The target is the bacterial small ribosomal subunit protein uS15.

Target sequence: MSLTAETKKEVFKKHNSKEADTGTAEGQIALFTAKIAEITEHLKANKKDLASQRALVLIVGRRRRLLKYLHSKDIERYRAIIKKLNLRK

Starting antibody Fv, with heavy (HC) and light (LC) chains each numbered sequentially: VH: EVQLVESGGGLVQPGGSLRLSCAASGFVFIQHSIHWVRQAPGKGLEWVASISAKSGKTYYADSVKGRFTISADTSKNTAYLQMNSLRAEDTAVYYCAREEVILGGGVAFVLDYWGQGTLVTVSS VL: DIQMTQSPSSLSASVGDRVTITCRASQSIDNYLAWYQQKPGKAPKLLIYSASSLQSGVPSRFSGSRSGTDFTLTISSLQPEDFATYYCQQDYNNVYTFGQGTKVEIK

The two are predicted to dock like this:
């Protein structure tokens, strides 16, 4: 049984409304990273799935923007999440 | 620094077996596929096999199906190529390469980092 | 399997020349084509992906184009470091294939 889309959205909205909450930004980056991996694996077997290709482009863009925001706001949190998730600079 | 280091090449008789290793470092291994590409002396590149480290899904060139098996050990960040029933035609430098997804002008699955290669010689 | 037919097999050129190399796919592969450069004793290096997109760090004198199932790599002004063998490769499906290669030699 998976969480509903509405419940997940409500949890993320709560965390995103808390300014300076380190778990909210890092949590979103972690979720985007997991989703990117899922879509990428799907596309390896379904390369002509244009909707999934577009979804991948969009979520990579969202993660990049959030990482850029974190880099500008708090370089130590940025370095920590990059290390934790093994992301390339 | 992304690195891929092949090992296990050598001289082997026709019909023999050999296992190649591709030790990876500097990137998140489970997020990528690893490919083997070979090059016979004086010849072009020939794709051999691939494995997704995450799903374990494998693909093979027709020339090696049934004889070669690709595998990965995520705890060691290493991919392997088990080569059985070797033939003279399998003589080549064997490269391992990392598959990366690039976004720009569409979605591409490219081999962006390669090892230095390991020589396999099949000779009677 | 998708066959990639590359031509010419070799060519001779001088520094400053415009060089073109072609690759033809045996079926439609959309823009799922990459170009690699390989120097003797070295592993291949990615130049172009998605038929026409330039890999980071690759000089702008390299370009790629597509017309249907025909693909072209162009070097607008050949430099001494560009003497190498060039390969096309399709990533349209999960069974990748390379062209036969084009050796670019000093005239």

All structures and binding effects described here are inferred by computation rather than observed.

The first mutant, HC S55V, replaces a serine that lies against target Glu41 and hydrogen-bonds to it. Owing to this substitution, the complex is predicted to weaken greatly, and the starting design remains the running best. No reliable binding arrangement emerges for the mutant. Valine is bulkier and has no hydroxyl, so the position probably needs a small, polar partner for the carboxylate.

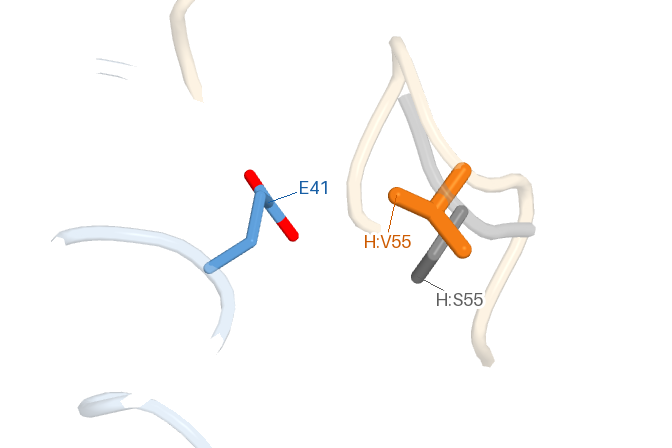
HC S55V near target Glu41, with the old side chain in gray, the new one in orange and target residues in blue. Each close-up shows one of several predicted models, with close polar atoms joined by dashes; a bond that most other predictions lack is treated as absent in the text.

HC F109N removes an aromatic ring in CDR-H3 that rests against target Leu43, Lys44 and Lys47. With it applied, predicted binding is sharply reduced, and the antibody cannot be placed with confidence. A short amide is likely a poor substitute for a broad ring that covers the leucine and the hydrocarbon stems of the lysines.

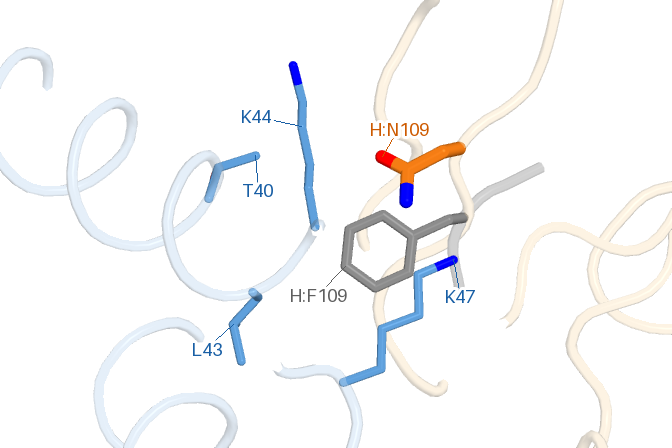
HC F109N with target Thr40, Leu43, Lys44 and Lys47.

LC Y32E alters a CDR-L1 tyrosine that hydrogen-bonds to target Gln53 and the backbone of target Lys47. According to the prediction, it makes the binder worse at holding the target. The glutamate forms a salt bridge with target Lys48 but loses the tyrosine's hydrogen bonds. An added charge pair apparently does not compensate for the reach and surface of the phenol ring.

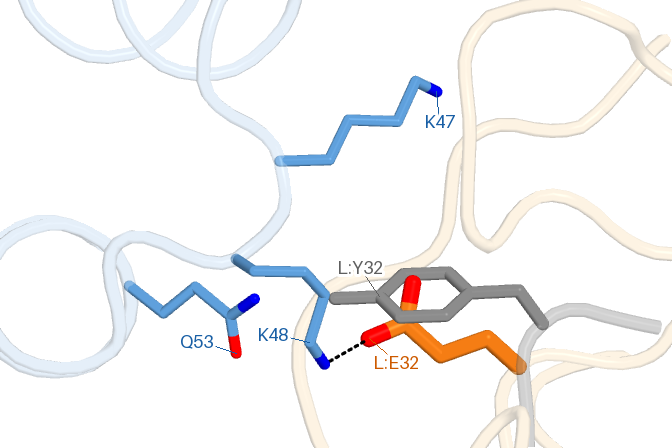
LC Y32E with target Lys47, Lys48 and Gln53.

HC Q31V changes a CDR-H1 glutamine that has no persistent contact with the target. Owing to the substitution, the modelled complex strengthens, and this mutant becomes the running best. The valine settles against target Thr33, Ile36 and Ala37, a largely nonpolar helical patch suited to its methyl groups.

The antibody also shifts, bringing the backbone of HC Gly26 and Phe27 into hydrogen bonds with target Asn86. HC Val28 leaves that asparagine, HC Leu103 leaves target Val60, and LC Tyr32 loses its hydrogen bond to the target Lys47 backbone. The gain may reflect the new orientation as much as the valine's own contacts.

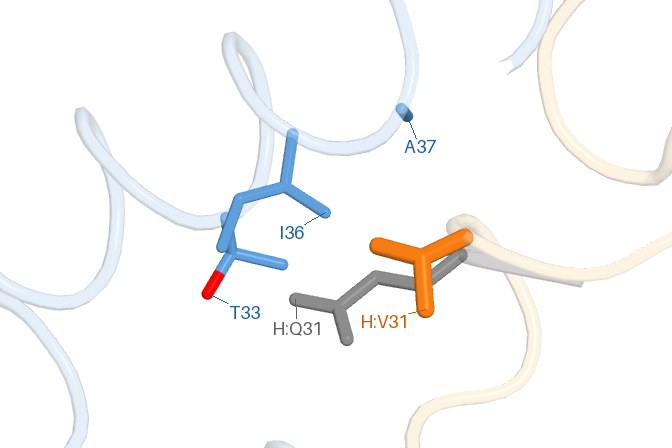
HC Q31V with target Thr33, Ile36 and Ala37, the old binder superposed on the new pose.

LC Y92L replaces a CDR-L3 tyrosine that, in the running best, engages target Lys47 through a backbone hydrogen bond. With leucine in place, binding is presumably maintained at about the predicted level of the running best, and the substitution is not kept. The same hydrogen bond persists, consistent with a contact that depends little on the side chain.

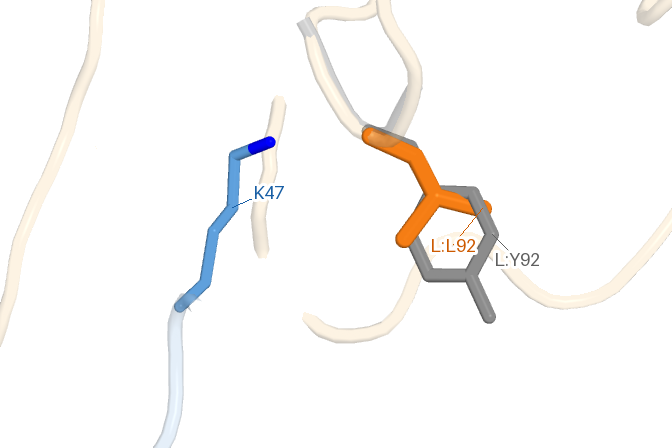
LC Y92L beside target Lys47.

The next mutant combines HC V107I with LC Y32L/D91G. HC Val107 and LC Tyr32 lie against target Lys47, while LC Asp91 makes a backbone hydrogen bond with it. According to the prediction, the combination leaves the binder worse at holding the target. The isoleucine contacts target Leu43 and Gln53 instead, and the new leucine and glycine only graze Lys47. Loosening the enclosure around this lysine is a plausible cause, although no single substitution can be blamed.

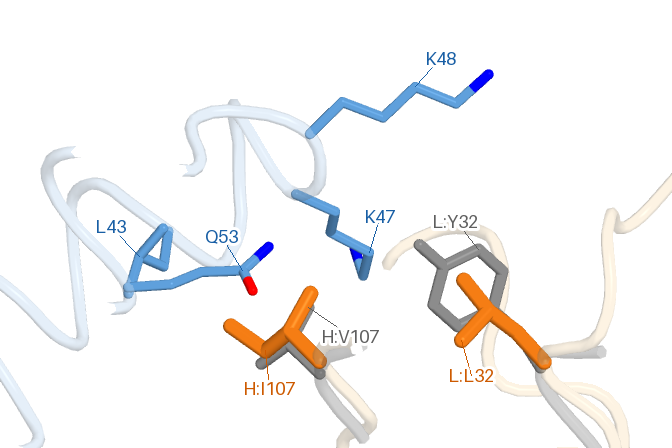
HC V107I and LC Y32L with target Leu43, Lys47, Lys48 and Gln53.

HC V31Q/S52R/K54Y restores the original glutamine and changes two CDR-H2 residues. Beforehand, HC Val31 touches target Thr33, Ile36 and Ala37, HC Ser52 hydrogen-bonds to target Glu41, and HC Lys54 rests on target Ala37. Owing to these substitutions, the complex is predicted to strengthen greatly, and the mutant becomes the running best.

HC Gln31 now touches target Ile36 and hydrogen-bonds to target Arg63. HC Arg52 lies along target Thr40 and Glu41 and hydrogen-bonds to the Ala37 backbone, while HC Tyr54 covers target Ala37 and Glu38. HC Leu103 loses contact with target Val57. The larger side chains probably cover the helix more fully, but their individual contributions are not separated. Glutamine's new contacts show that the role of a residue can depend on its neighbours and the antibody's orientation.

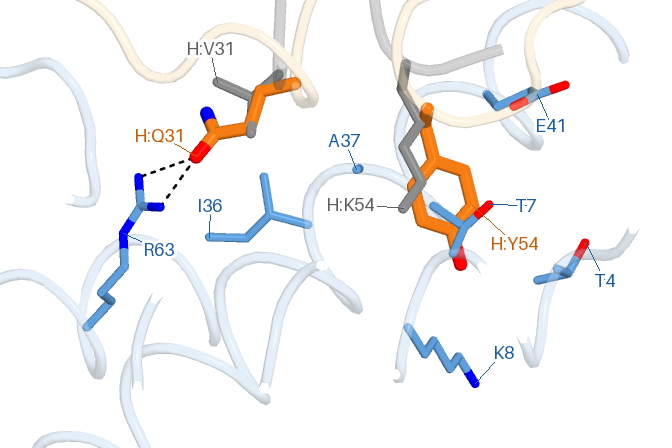
HC V31Q/K54Y with target residues including Ile36, Ala37, Glu41 and Arg63.

HC I30E/L103K is paired with LC D30E. HC Ile30 contacts target Thr33 and Ala37, HC Leu103 contacts target Gln53 and Leu56, and LC Asp30 forms a salt bridge with target Lys48. With these substitutions applied, predicted binding is greatly reduced. HC Glu30 merely brushes target His15 and HC Lys103 finds no lasting partner, whereas LC Glu30 keeps the salt bridge.

Backbone hydrogen bonds from HC Ala24 and Gly26 to target Asn86 disappear, as does the contact of HC Val28 with target Leu85. Gains elsewhere, including a salt bridge from HC Arg52 to target Glu41, do not compensate. Replacing nonpolar contact residues with charged ones is the likeliest explanation.

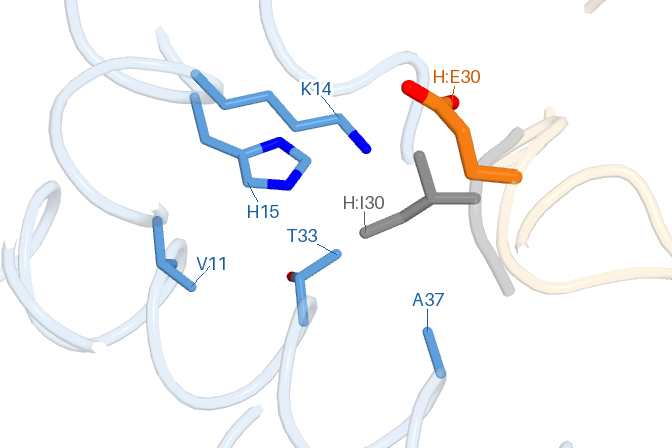
HC I30E with target residues including His15, Thr33 and Ala37.

In HC F27L/G106P/F109L, the replaced residues are HC Phe27, whose backbone hydrogen-bonds to target Asn86, HC Gly106, which skims target Gln53, and HC Phe109, which rests on target Leu43, Lys44 and Lys47. According to the prediction, this mutant is far worse at holding the target, and its placement is uncertain. Leucine may offer too little surface at HC 109, in line with the asparagine result. Proline could equally distort CDR-H3, or the loss of HC Phe27 could unsettle CDR-H1.

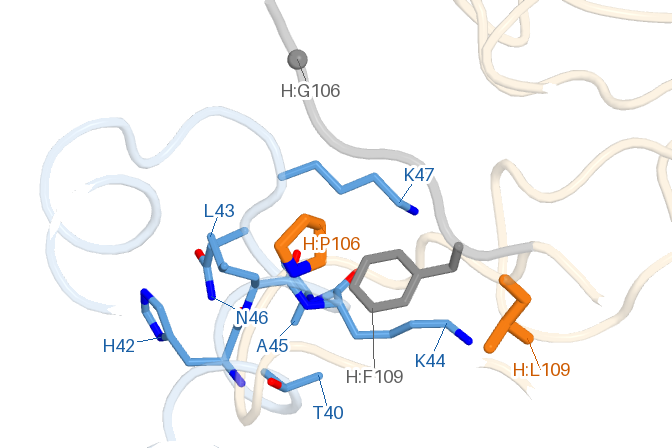
HC G106P/F109L superposed on the earlier design's pose, with target residues including Leu43, Lys44 and Lys47.

HC E99P removes a glutamate at the base of CDR-H3 that lies against target Lys44 and forms a salt bridge with it. Owing to the substitution, the modelled complex strengthens, giving a new running best. The proline makes no sustained target contact. Elsewhere, HC Gln31 gains contact with target Ala37, HC Arg52 with target Lys44 and HC Tyr54 with target Glu41, while HC Val101 and Leu103 lose target Thr40 and Leu56, respectively. These exchanges do not clearly explain the gain, though proline may stiffen the loop in a useful shape.

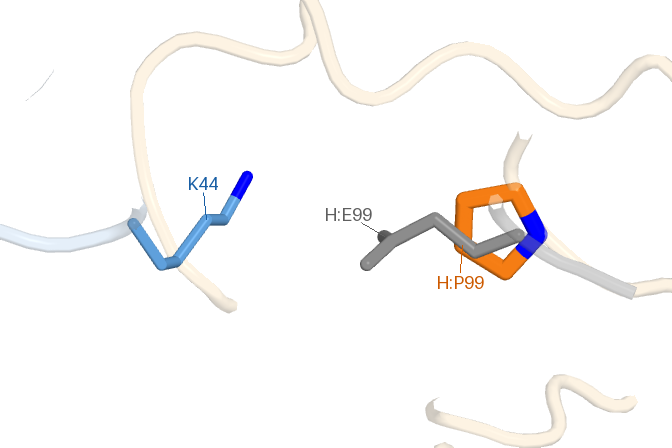
HC E99P near target Lys44.

HC G104D adds a side chain to a CDR-H3 glycine whose backbone hydrogen-bonds to target Gln53. With it applied, binding is expected to be sharply reduced. The aspartate has no stable contact with the target, and the hydrogen bond is gone. The loop may need glycine's small size or its access to unusual backbone angles.

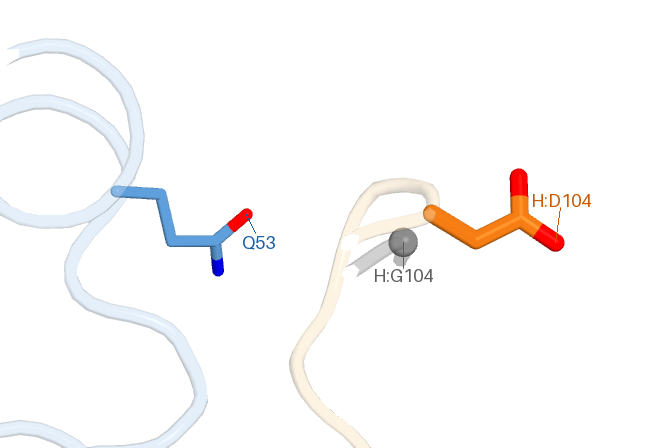
HC G104D near target Gln53.

HC V28A/V107I is combined with LC Y96W. HC Val28 touches target Leu85 and Leu87, and LC Tyr96 hydrogen-bonds to target Lys44. HC Val107 sits among target Leu43, Lys47 and Gln53, with a backbone-to-backbone hydrogen bond to Lys47. According to the prediction, the mutant holds the target far less well, and no dependable model of the complex results. Alanine offers less nonpolar surface, tryptophan lacks the hydroxyl, and isoleucine may crowd a snug site, so any of them could contribute.

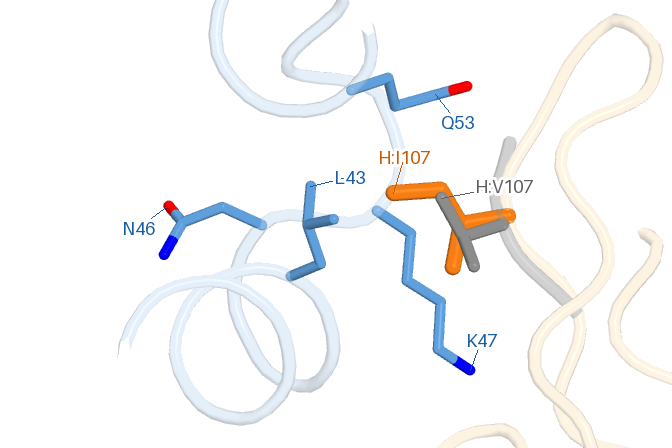
HC V107I superposed on the earlier design's pose, with target Leu43, Asn46, Lys47 and Gln53.

LC D91H replaces an aspartate that makes backbone hydrogen bonds with target Lys44 and Lys47. Owing to this substitution, the complex is predicted to weaken greatly, and its geometry is unresolved. Backbone contacts alone do not explain such sensitivity. A compact acidic side chain may suit this lysine-rich site or hold CDR-L3 in shape, which would also fit the earlier glycine-containing mutant.

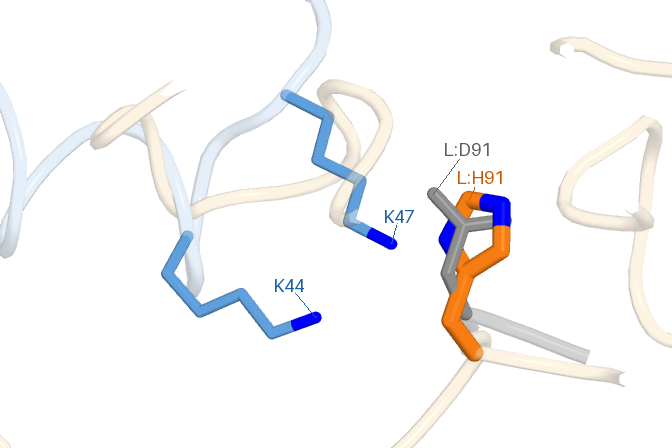
LC D91H superposed on the earlier design's pose, with target Lys44 and Lys47.

HC Y54R/S55F is joined with LC D91Y. HC Tyr54 covers target Ala34, Ala37, Glu38 and Glu41, HC Ser55 hydrogen-bonds to Glu41 through both backbone and side chain, and LC Asp91 makes its backbone bonds with target Lys44 and Lys47. With these substitutions applied, predicted binding is greatly reduced, and no trustworthy arrangement is found. Single substitutions at HC 55 and LC 91 are already poorly tolerated, so bulky rings there could account for the result. The arginine cannot be judged separately.

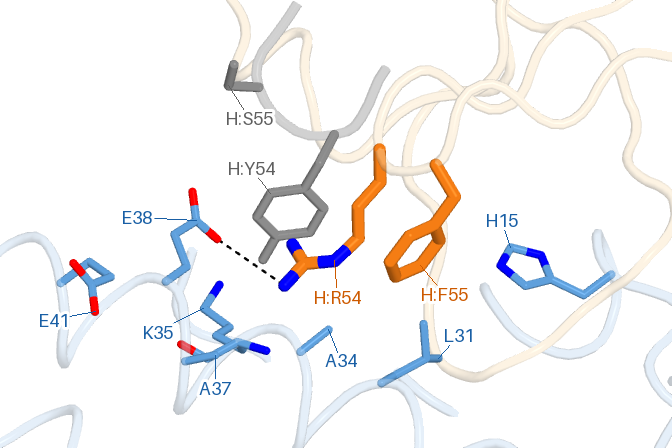
HC Y54R/S55F with target residues including Ala34, Ala37, Glu38 and Glu41.

HC Y54F removes only the hydroxyl from the tyrosine lying across target Ala34, Ala37, Glu38 and Glu41. According to the prediction, it makes the binder about equally good at holding the target, and the running best is unchanged. Phenylalanine covers the same residues, suggesting that the ring provides the useful contact.

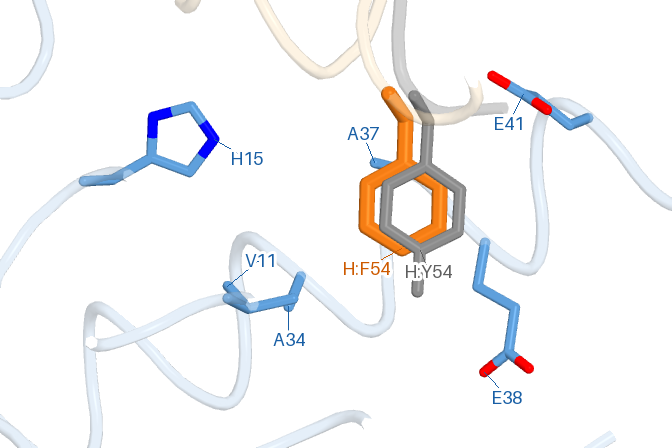
HC Y54F with target residues including Ala34, Ala37, Glu38 and Glu41.

The best design overall carries HC S52R/K54Y/E99P, with HC 31 back to glutamine and the LC unchanged. Its interface is modelled with confidence, and it is predicted to bind far better than the starting design.

Final sequence: VH: EVQLVESGGGLVQPGGSLRLSCAASGFVFIQHSIHWVRQAPGKGLEWVASIRAYSGKTYYADSVKGRFTISADTSKNTAYLQMNSLRAEDTAVYYCARPEVILGGGVAFVLDYWGQGTLVTVSS VL: DIQMTQSPSSLSASVGDRVTITCRASQSIDNYLAWYQQKPGKAPKLLIYSASSLQSGVPSRFSGSRSGTDFTLTISSLQPEDFATYYCQQDYNNVYTFGQGTKVEIK

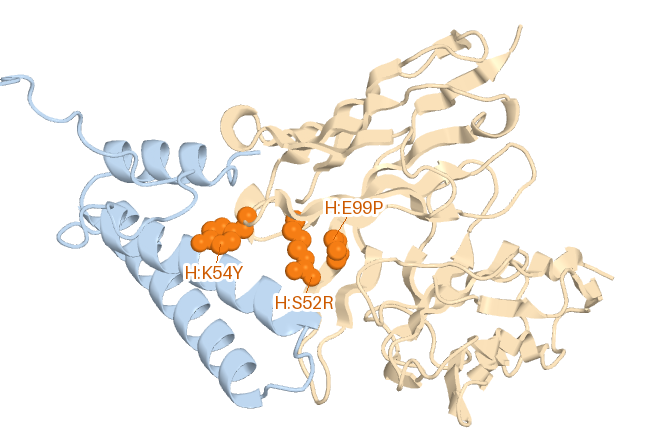
The final complex, with the target in pale blue, the binder in pale orange and side chains that differ from the start as orange spheres.

Along the target helix from Thr33 to Lys44, the predictions favor broad coverage: a tyrosine or phenylalanine ring at HC 54 and a small hydroxyl at HC 55 facing Glu41. HC Arg52, Gln31 and Ile30 complete this surface, though their final roles are not tested in isolation. Around target Leu43, Lys44, Lys47 and Gln53, they favor an aromatic HC Phe109 and LC Tyr32, a compact acidic LC Asp91 and a glycine at HC 104, with HC Val107 nestled alongside. LC 92 accepts leucine as well as tyrosine. Near the target's C-terminus, the modelled interface includes CDR-H1 backbone hydrogen bonds to Asn86 and a nonpolar HC Val28 against Leu85 and Leu87.

The predictions argue against adding bulk at HC 55, HC 104 or LC 91, removing the rings at HC 109 or LC 32, and probably placing charges at the nonpolar HC 30 and 103. Salt bridges alone are a poor guide, since gaining one at LC 32 accompanies weaker predicted binding, whereas giving one up for proline at HC 99 accompanies stronger predicted binding.